The target was the flagellar protein FliT from the PVC group of bacteria, possibly a single domain of it: MSDQEIIAVLVKERERCRQLVQLYQSLRAARDQGALPDPEVLQTANRILTQVLTHIRDLPRKPSTSLDTEDNRQEARRLLREIGDLLERAIVAERETRERATPKPAPPAGAVMNRAMRMYAGT

The starting nanobody, numbered sequentially like the target: EVQLVESGGGQVETGGSLRLSCQASGSVSSIRLTAWFRQRPGKEREFVATIGSRSGSATYGSSVKGRFTISRDNAKSTVYLQMNSLKPEDTAVYYCYAFIEYDQSWGQGTQVTVSS

The predicted pose of the binder on its target:
């Protein structure tokens, strides 16, 4: 597996991590509107987490130290740092989804609709 | 570098409980999250639980949610998996995993066998 192929795996896994964060953020937004968590979305999120950690584990070389050039090692370190940041965000977001079991009073109708739409669009 | 050593595996009857331990050594301050995975006979490795090093937040696989609890003892650099209400389908090799700043580490695995 070439340096470019290893870096491409890390780029793909970073994108999976972004998807993971978006899934948990969408569950939180739906819960804030009174919806229960969708079990299939939760199952998809767990599958994505498994894929990220397994695919990085299965790399034939340590990307941070064993790639052929310093430029490629630095790119791999940047990608791994970003992946770590995204994974930590996802774990916090998933916890907030589980811990918010008590229903909340509905917000004022006119303001909620416009703000909620912008929040979904901005993730 | 981080080394992980699992312990606490064994044989237990359906409905029983086990507690797995994962002790980390080396550059333990570099760990960003710790997780448990398992590999059931003839299956691919699957996610069981994870805990964040900074937040202490935990996430669970859907098949174990409500039965398993992951926890951490920072003074001992150890992560635990409390497994309750065990079923035969929980029979697997359980692996500890750490995601590190620029790397990752896996333990050797510990066998859990749940008999009918």
């Amino acid at each position: 597996m070439s340096d470019q192929e290893i870096i491409a795996v890390l780029v793909k896994e970073r994108e999976r991590c972004r998807q993971l964060v978006q899934l948990y953020q969408s569950l939180r937004a739906a819960r804030d509107q009174g919806a229960l968590p969708d079990p299939e979305v939760l199952q998809t999120a767990n599958r994505i987490l498994t894929q990220v950690l397994t695919h990085i584990r299965d790399l034939p070389r340590k990307p941070s130290t064993s790639l052929d050039t310093e430029d490629n090692r630095q790119e791999a370190r940047r990608l791994l740092r970003e992946i770590g940041d995204l994974l930590e965000r996802a774990i916090v977001a998933e916890r907030e989804t589980r811990e918010r079991a008590t229903p909340k009073p509905a917000p004022p109708a006119g303001a909620v609709m416009n703000r909620a739409m912008r929040m979904y669009a901005g993730t | 570098e981080v080394q992980l050593v699992e312990s606490g595996g064994g044989q237990v009857e359906t409905g029983g409980s086990l507690r797995l331990s994962c002790q980390a050594s080396g550059s333990v301050s570099s760990i960003r999250l710790t997780a448990w995975f398992r590999q059931r006979p003839g299956k691919e490795r699957e996610f069981v639980a994870t805990i964040g090093s900074r937040s202490g937040s935990a996430t669970y696989g859907s098949s174990v949610k409500g039965r398993f609890t992951i926890s951490r003892d920072n003074a001992k650099s150890t992560v635990y998996l409390q497994m309750n209400s065990l079923k035969p389908e929980d029979t697997a090799v359980y692996y500890c995993y750490a995601f590190i700043e620029y790397d990752q580490s896996w333990g050797q695995g510990t066998q859990v066998t749940v008999s009918s």

All structures here were predicted, and each effect came from comparing computed interfaces rather than from measurement.

The first trial put glycine in place of the binder's Arg54 and alanine in place of Ser57, both in CDR2. Arg54 had formed a salt bridge with the target's Glu88, while Ser57 lay against Ile91 and hydrogen-bonded to Arg95. Together the substitutions raised predicted affinity, and this design became the incumbent. Gly54 made no steady contact, and Ala57 rested against Ile91 and Arg95. The salt bridge was evidently dispensable, and a methyl group may suit that partly aliphatic surface.

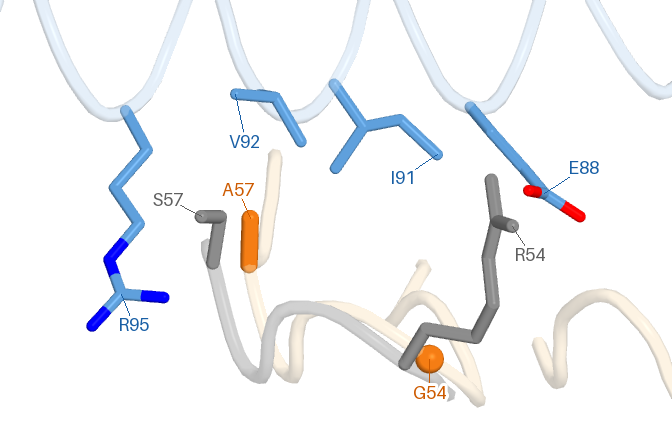
Gly54 and Ala57 near the target's Glu88, Ile91, Val92 and Arg95, with old side chains gray, new ones orange and target residues blue. In every panel, a dashed line is a polar contact in that particular model; the discussion ignores those that don't recur across predictions.

Next came histidine in place of Arg32 in CDR1 and glutamine in place of Asp103 in CDR3. Arg32 had bridged to the target's Asp85 and Glu88 and bonded to the Arg81 backbone; Asp103 touched Lys62 and bonded to Ser64. Predicted binding went down sharply. The variant could not be placed reliably, perhaps because both substitutions removed a charge that complemented the target.

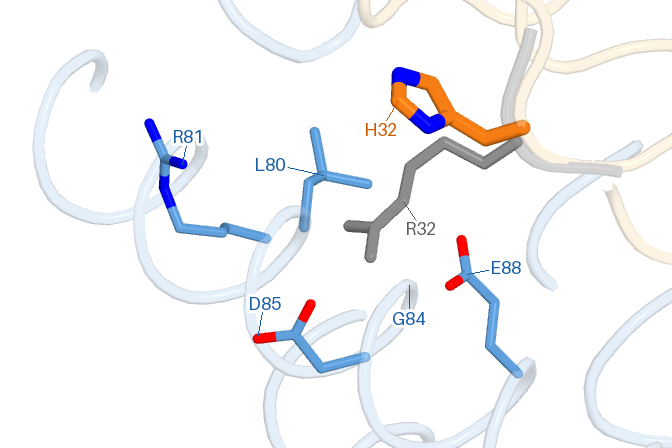
His32, laid onto the incumbent's pose, near the target's Arg81, Gly84, Asp85 and Glu88.

The third trial put threonine in place of Ser55 in CDR2 and phenylalanine in place of Tyr102 in CDR3. Ser55's backbone had bonded to the target's Arg95, and Tyr102 met Ser64, Arg77 and Arg81. The modelled variant was a looser partner than the incumbent. Thr55 touched Val92 instead, and Phe102, lacking a hydroxyl, lost the hydrogen bond to Arg81. Either change could have been responsible.

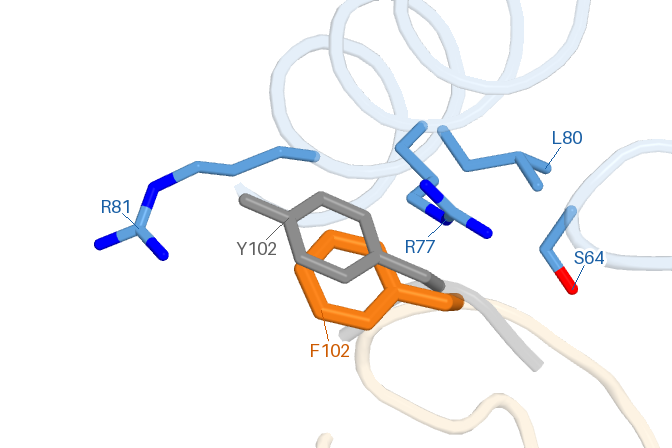
Phe102 near the target's Ser64, Arg77, Leu80 and Arg81.

Valine in place of Gly52 in CDR2 was then paired with leucine in place of Ile100 in CDR3. Neither old residue had steadily touched the target. The pair was predicted to leave the binder better able to bind, and both were carried forward. Val52 lay against the target's Glu88 and Ile91, while Leu100 still made no steady contact. The added nonpolar contact is a plausible explanation, though valine was never tested alone.

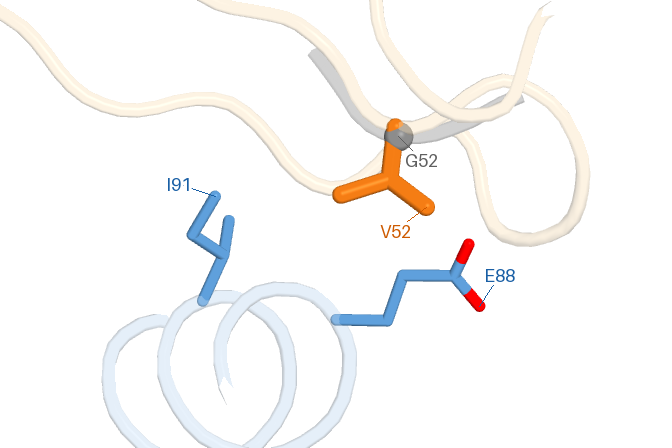
Val52 near the target's Glu88 and Ile91.

The fifth trial put lysine in place of Arg32, which still bridged to the target's Asp85 and Glu88 and bonded to the Arg81 backbone. This binder was expected to bind less avidly than the incumbent. Lys32 kept the Asp85 bridge and a contact with Gly84 but lost Glu88 and Arg81. Charge alone seemed insufficient, since arginine's broad guanidinium can engage several partners at once.

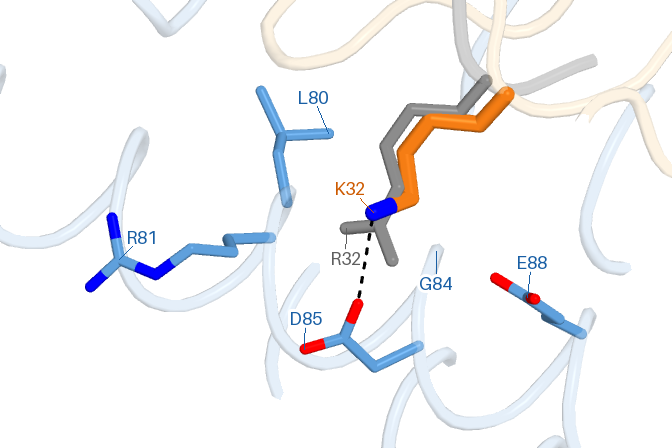
Lys32 near the target's Arg81, Gly84, Asp85 and Glu88.

In CDR3, glutamine in place of Glu101 came with arginine in place of Gln104. Glu101 had bridged to the target's Arg81, and Gln104 bonded to the backbone of Ile56, Leu59, Pro60 and Arg61. Predicted affinity was about unchanged, and the incumbent stayed. Gln101 only grazed Leu80 and Arg81, while Arg104 bonded to the backbone of Ile56, Arg57 and Leu59. Both glutamine and arginine can donate to carbonyls, which may explain the tolerance at 104.

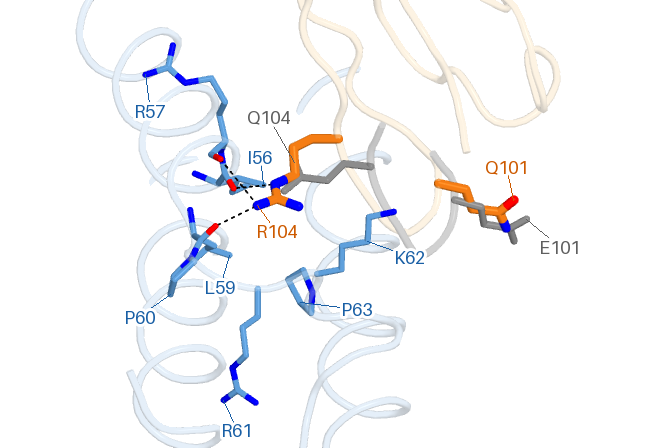
Arg104 and Gln101, with the target's Ile56, Arg57 and Leu59 through Pro63.

The seventh trial put leucine in place of Phe99, a CDR3 residue seated against the target's Ile56, Leu80, Ile83 and Gly84. Predicted binding went up, and Leu99 joined the incumbent. It made only light contact with Ile56, Leu80, Gly84 and Leu87, so the contacts did not explain the gain. Possibly the smaller side chain let the surrounding interface settle.

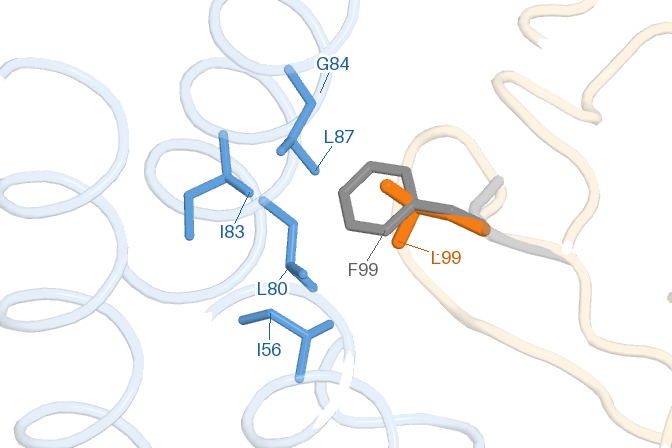
Leu99 near the target's Ile56, Leu80, Ile83, Gly84 and Leu87.

Asparagine was then tried in place of Ser55, which by now only brushed the target's Val92 and Arg95. The prediction was for a much looser partner. Asn55 brushed the same residues, but across the interface the binder's Asp103 and Trp106 lost hydrogen bonds to the target's backbone at Ser64 and Arg61. Nothing local accounted for so large an effect.

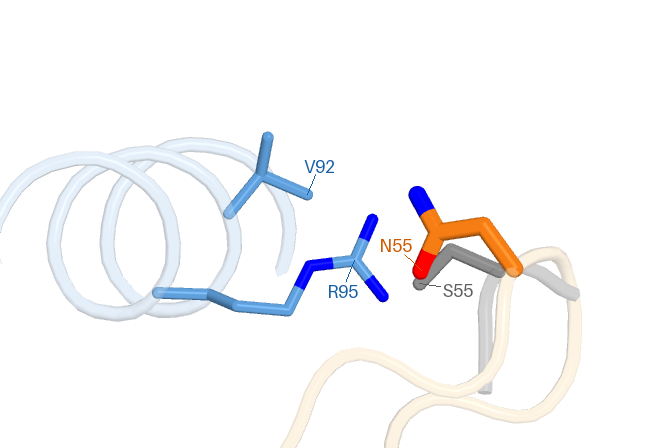
Asn55 near the target's Val92 and Arg95.

The ninth trial put glutamine in place of Tyr102, which lay against the target's Arg77 and Arg81. The modelled binder was far less able to bind. Gln102 still touched both arginines and gained a backbone bond to Ser64, but the binder's Asp103 and Gln104 lost bonds to the target's loop backbone. The tyrosine may have helped hold CDR3 in register.

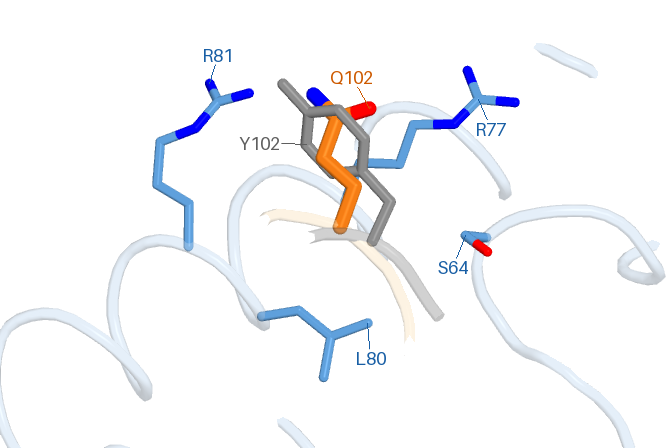
Gln102 near the target's Ser64, Arg77, Leu80 and Arg81.

Tyrosine in place of Leu33 in CDR1 came next, with aspartate in place of Ser105 in CDR3. Leu33 had sat against the target's Leu53 and Leu87, and Ser105 grazed Arg61. The variant was expected to bind far less avidly than the incumbent. Tyr33 kept both leucine contacts and Asp105 gained salt bridges to Arg61 and Lys62, yet the binder's Gln104 lost its hold on Arg61. The new bridges may have displaced that interaction, or the ring may have been too bulky.

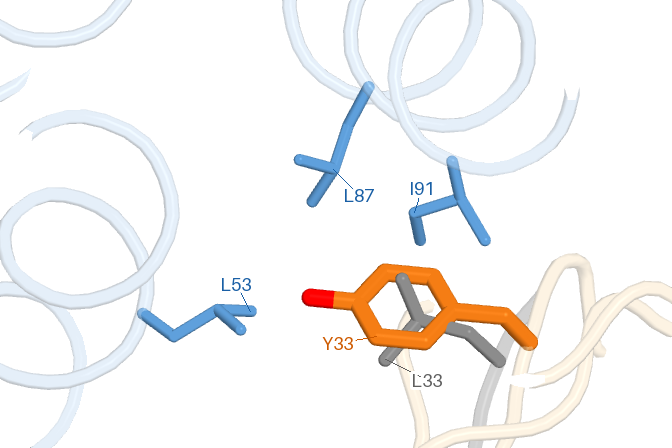
Tyr33 near the target's Leu53, Leu87 and Ile91.

The eleventh trial put tyrosine in place of Arg32, which touched the target's Gly84 and bridged to Asp85 and Glu88. This lowered predicted affinity greatly. Tyr32 hydrogen-bonded to Asp85, but the salt bridges went, as did nearby contacts with the target's Leu49 and Leu53. A neutral hydroxyl was apparently a poor match for this acidic patch.

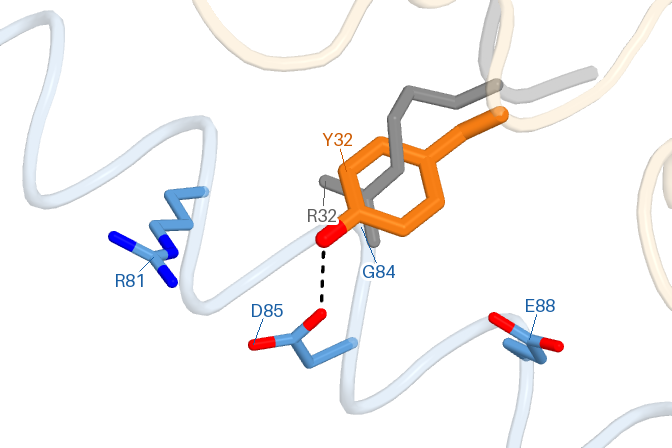
Tyr32 near the target's Arg81, Gly84, Asp85 and Glu88.

Valine in place of the binder's Thr50 in CDR2 was combined with arginine in place of Tyr102. Thr50 had touched the target's Leu53, and Tyr102 its Arg77 and Arg81. Computed binding went down. Val50 met Ile91 instead, and Arg102 brought its positive charge close to Arg77. Repulsion may have contributed, although the substitutions were not separated.

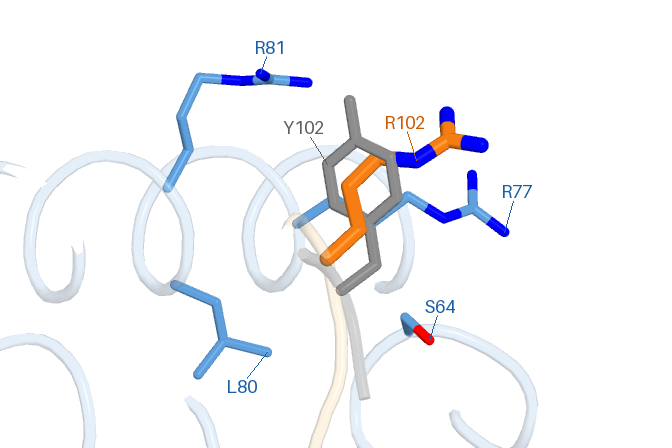
Arg102 near the target's Ser64, Arg77, Leu80 and Arg81.

The thirteenth trial put glutamate in place of Arg32, the partner of the target's Asp85 and Glu88, and lysine in place of Ser105, which skimmed Arg61. The predicted result was a far looser partner. No trustworthy complex emerged, plausibly because each new residue would have faced its own kind of charge.

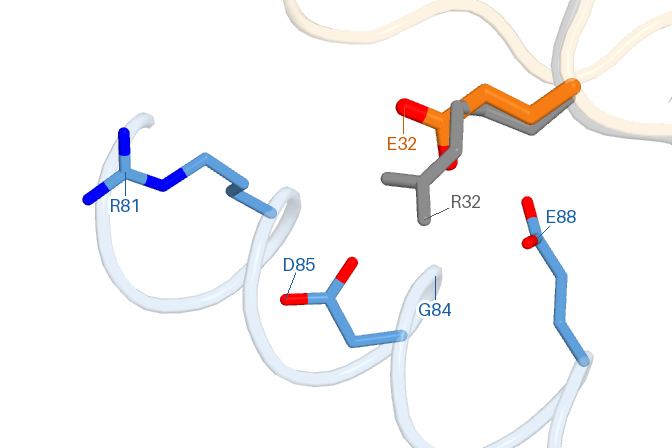
Glu32, laid onto the incumbent's pose, near the target's Arg81, Gly84, Asp85 and Glu88.

Tyrosine in place of Leu33 was then paired with asparagine in place of Ser55. Leu33 had met the target's Leu53 and Leu87, and Ser55 lightly touched Val92 and Arg95. The variant was predicted to be much less able to bind. Tyr33 kept Leu87 but lost Leu53, and Asn55 remained peripheral. Asparagine alone had already been very costly, so this said little about the tyrosine.

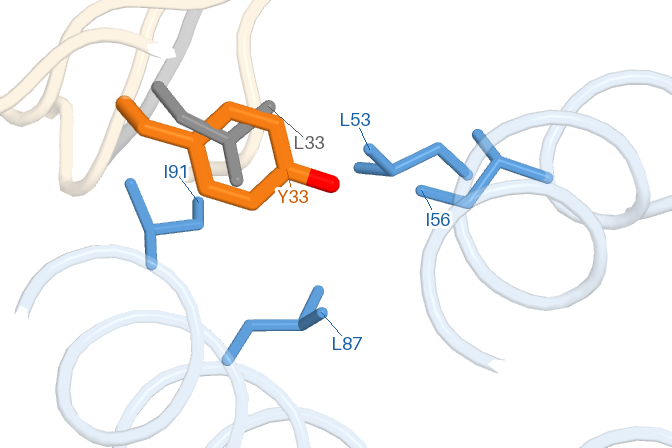
Tyr33 near the target's Leu53, Ile56, Leu87 and Ile91.

The fifteenth trial put isoleucine in place of Leu33, which spanned the target's Leu53 and Leu87, and tyrosine in place of Val52, which lay against Glu88 and Ile91. This binder was expected to bind far less avidly than the incumbent. Ile33 lost Leu53, and Tyr52 hydrogen-bonded to Glu88 but left Ile91. The polar gain apparently could not repay the lost hydrophobic fit.

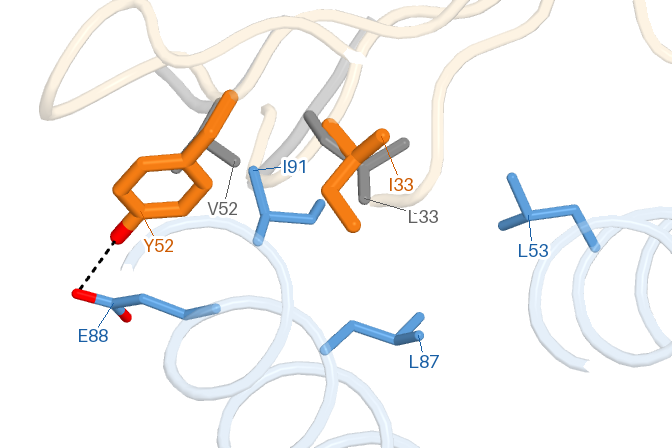
Ile33 and Tyr52 near the target's Leu53, Leu87, Glu88 and Ile91.

Arginine was then tried in place of Leu99, which lightly touched the target's Ile56, Leu80, Gly84 and Leu87. It cut predicted affinity severely. The model found no dependable placement, probably because a long charged side chain is costly to bury among those nonpolar residues.

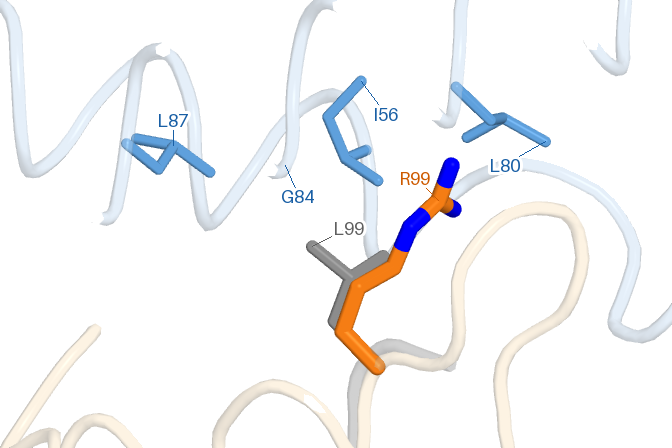
Arg99, laid onto the incumbent's pose, near the target's Ile56, Leu80, Gly84 and Leu87.

The best design overall came from the seventh trial and carried Val52, Gly54, Ala57, Leu99 and Leu100. Its interface was modelled with confidence, and its predicted binding was far better than the starting nanobody's.

Its sequence: EVQLVESGGGQVETGGSLRLSCQASGSVSSIRLTAWFRQRPGKEREFVATIVSGSGAATYGSSVKGRFTISRDNAKSTVYLQMNSLKPEDTAVYYCYALLEYDQSWGQGTQVTVSS

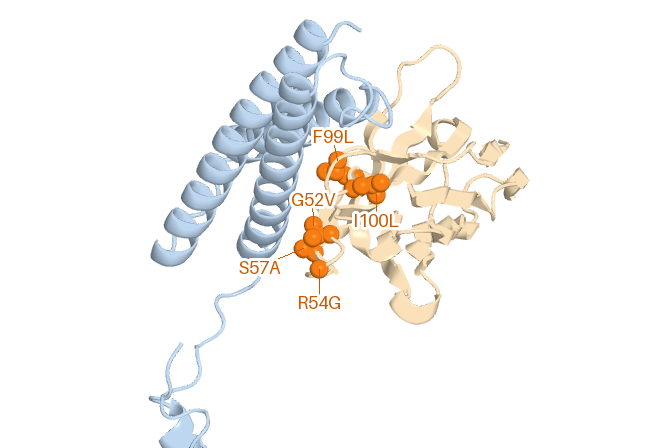
The final complex, with the target pale blue, the binder pale orange and side chains that differ from the start as orange spheres.

The predictions favored a binder that covered the target's hydrophobic helical face, from Leu53 and Ile56 to Leu87 and Ile91, with modest aliphatic side chains. Leucine at binder position 99 outperformed phenylalanine and arginine, and the best designs had leucine at 33, valine at 52 and alanine at 57. Framework Phe37 and Phe47 also covered Leu53, though neither was varied.

Around that core, the predictions favored arginine at binder position 32 for the target's Asp85 and Glu88, tyrosine at 102 against Arg77 and Arg81, and serine at 55. The binder's Asp103, Gln104 and Trp106 held the target's loop from Leu59 to Ser64, and variants that lost bonds there often fared poorly. The models argued against charge at 99, like charges facing each other and, less certainly, large rings at 33 or 52. An extra salt bridge did not by itself mean tighter predicted binding.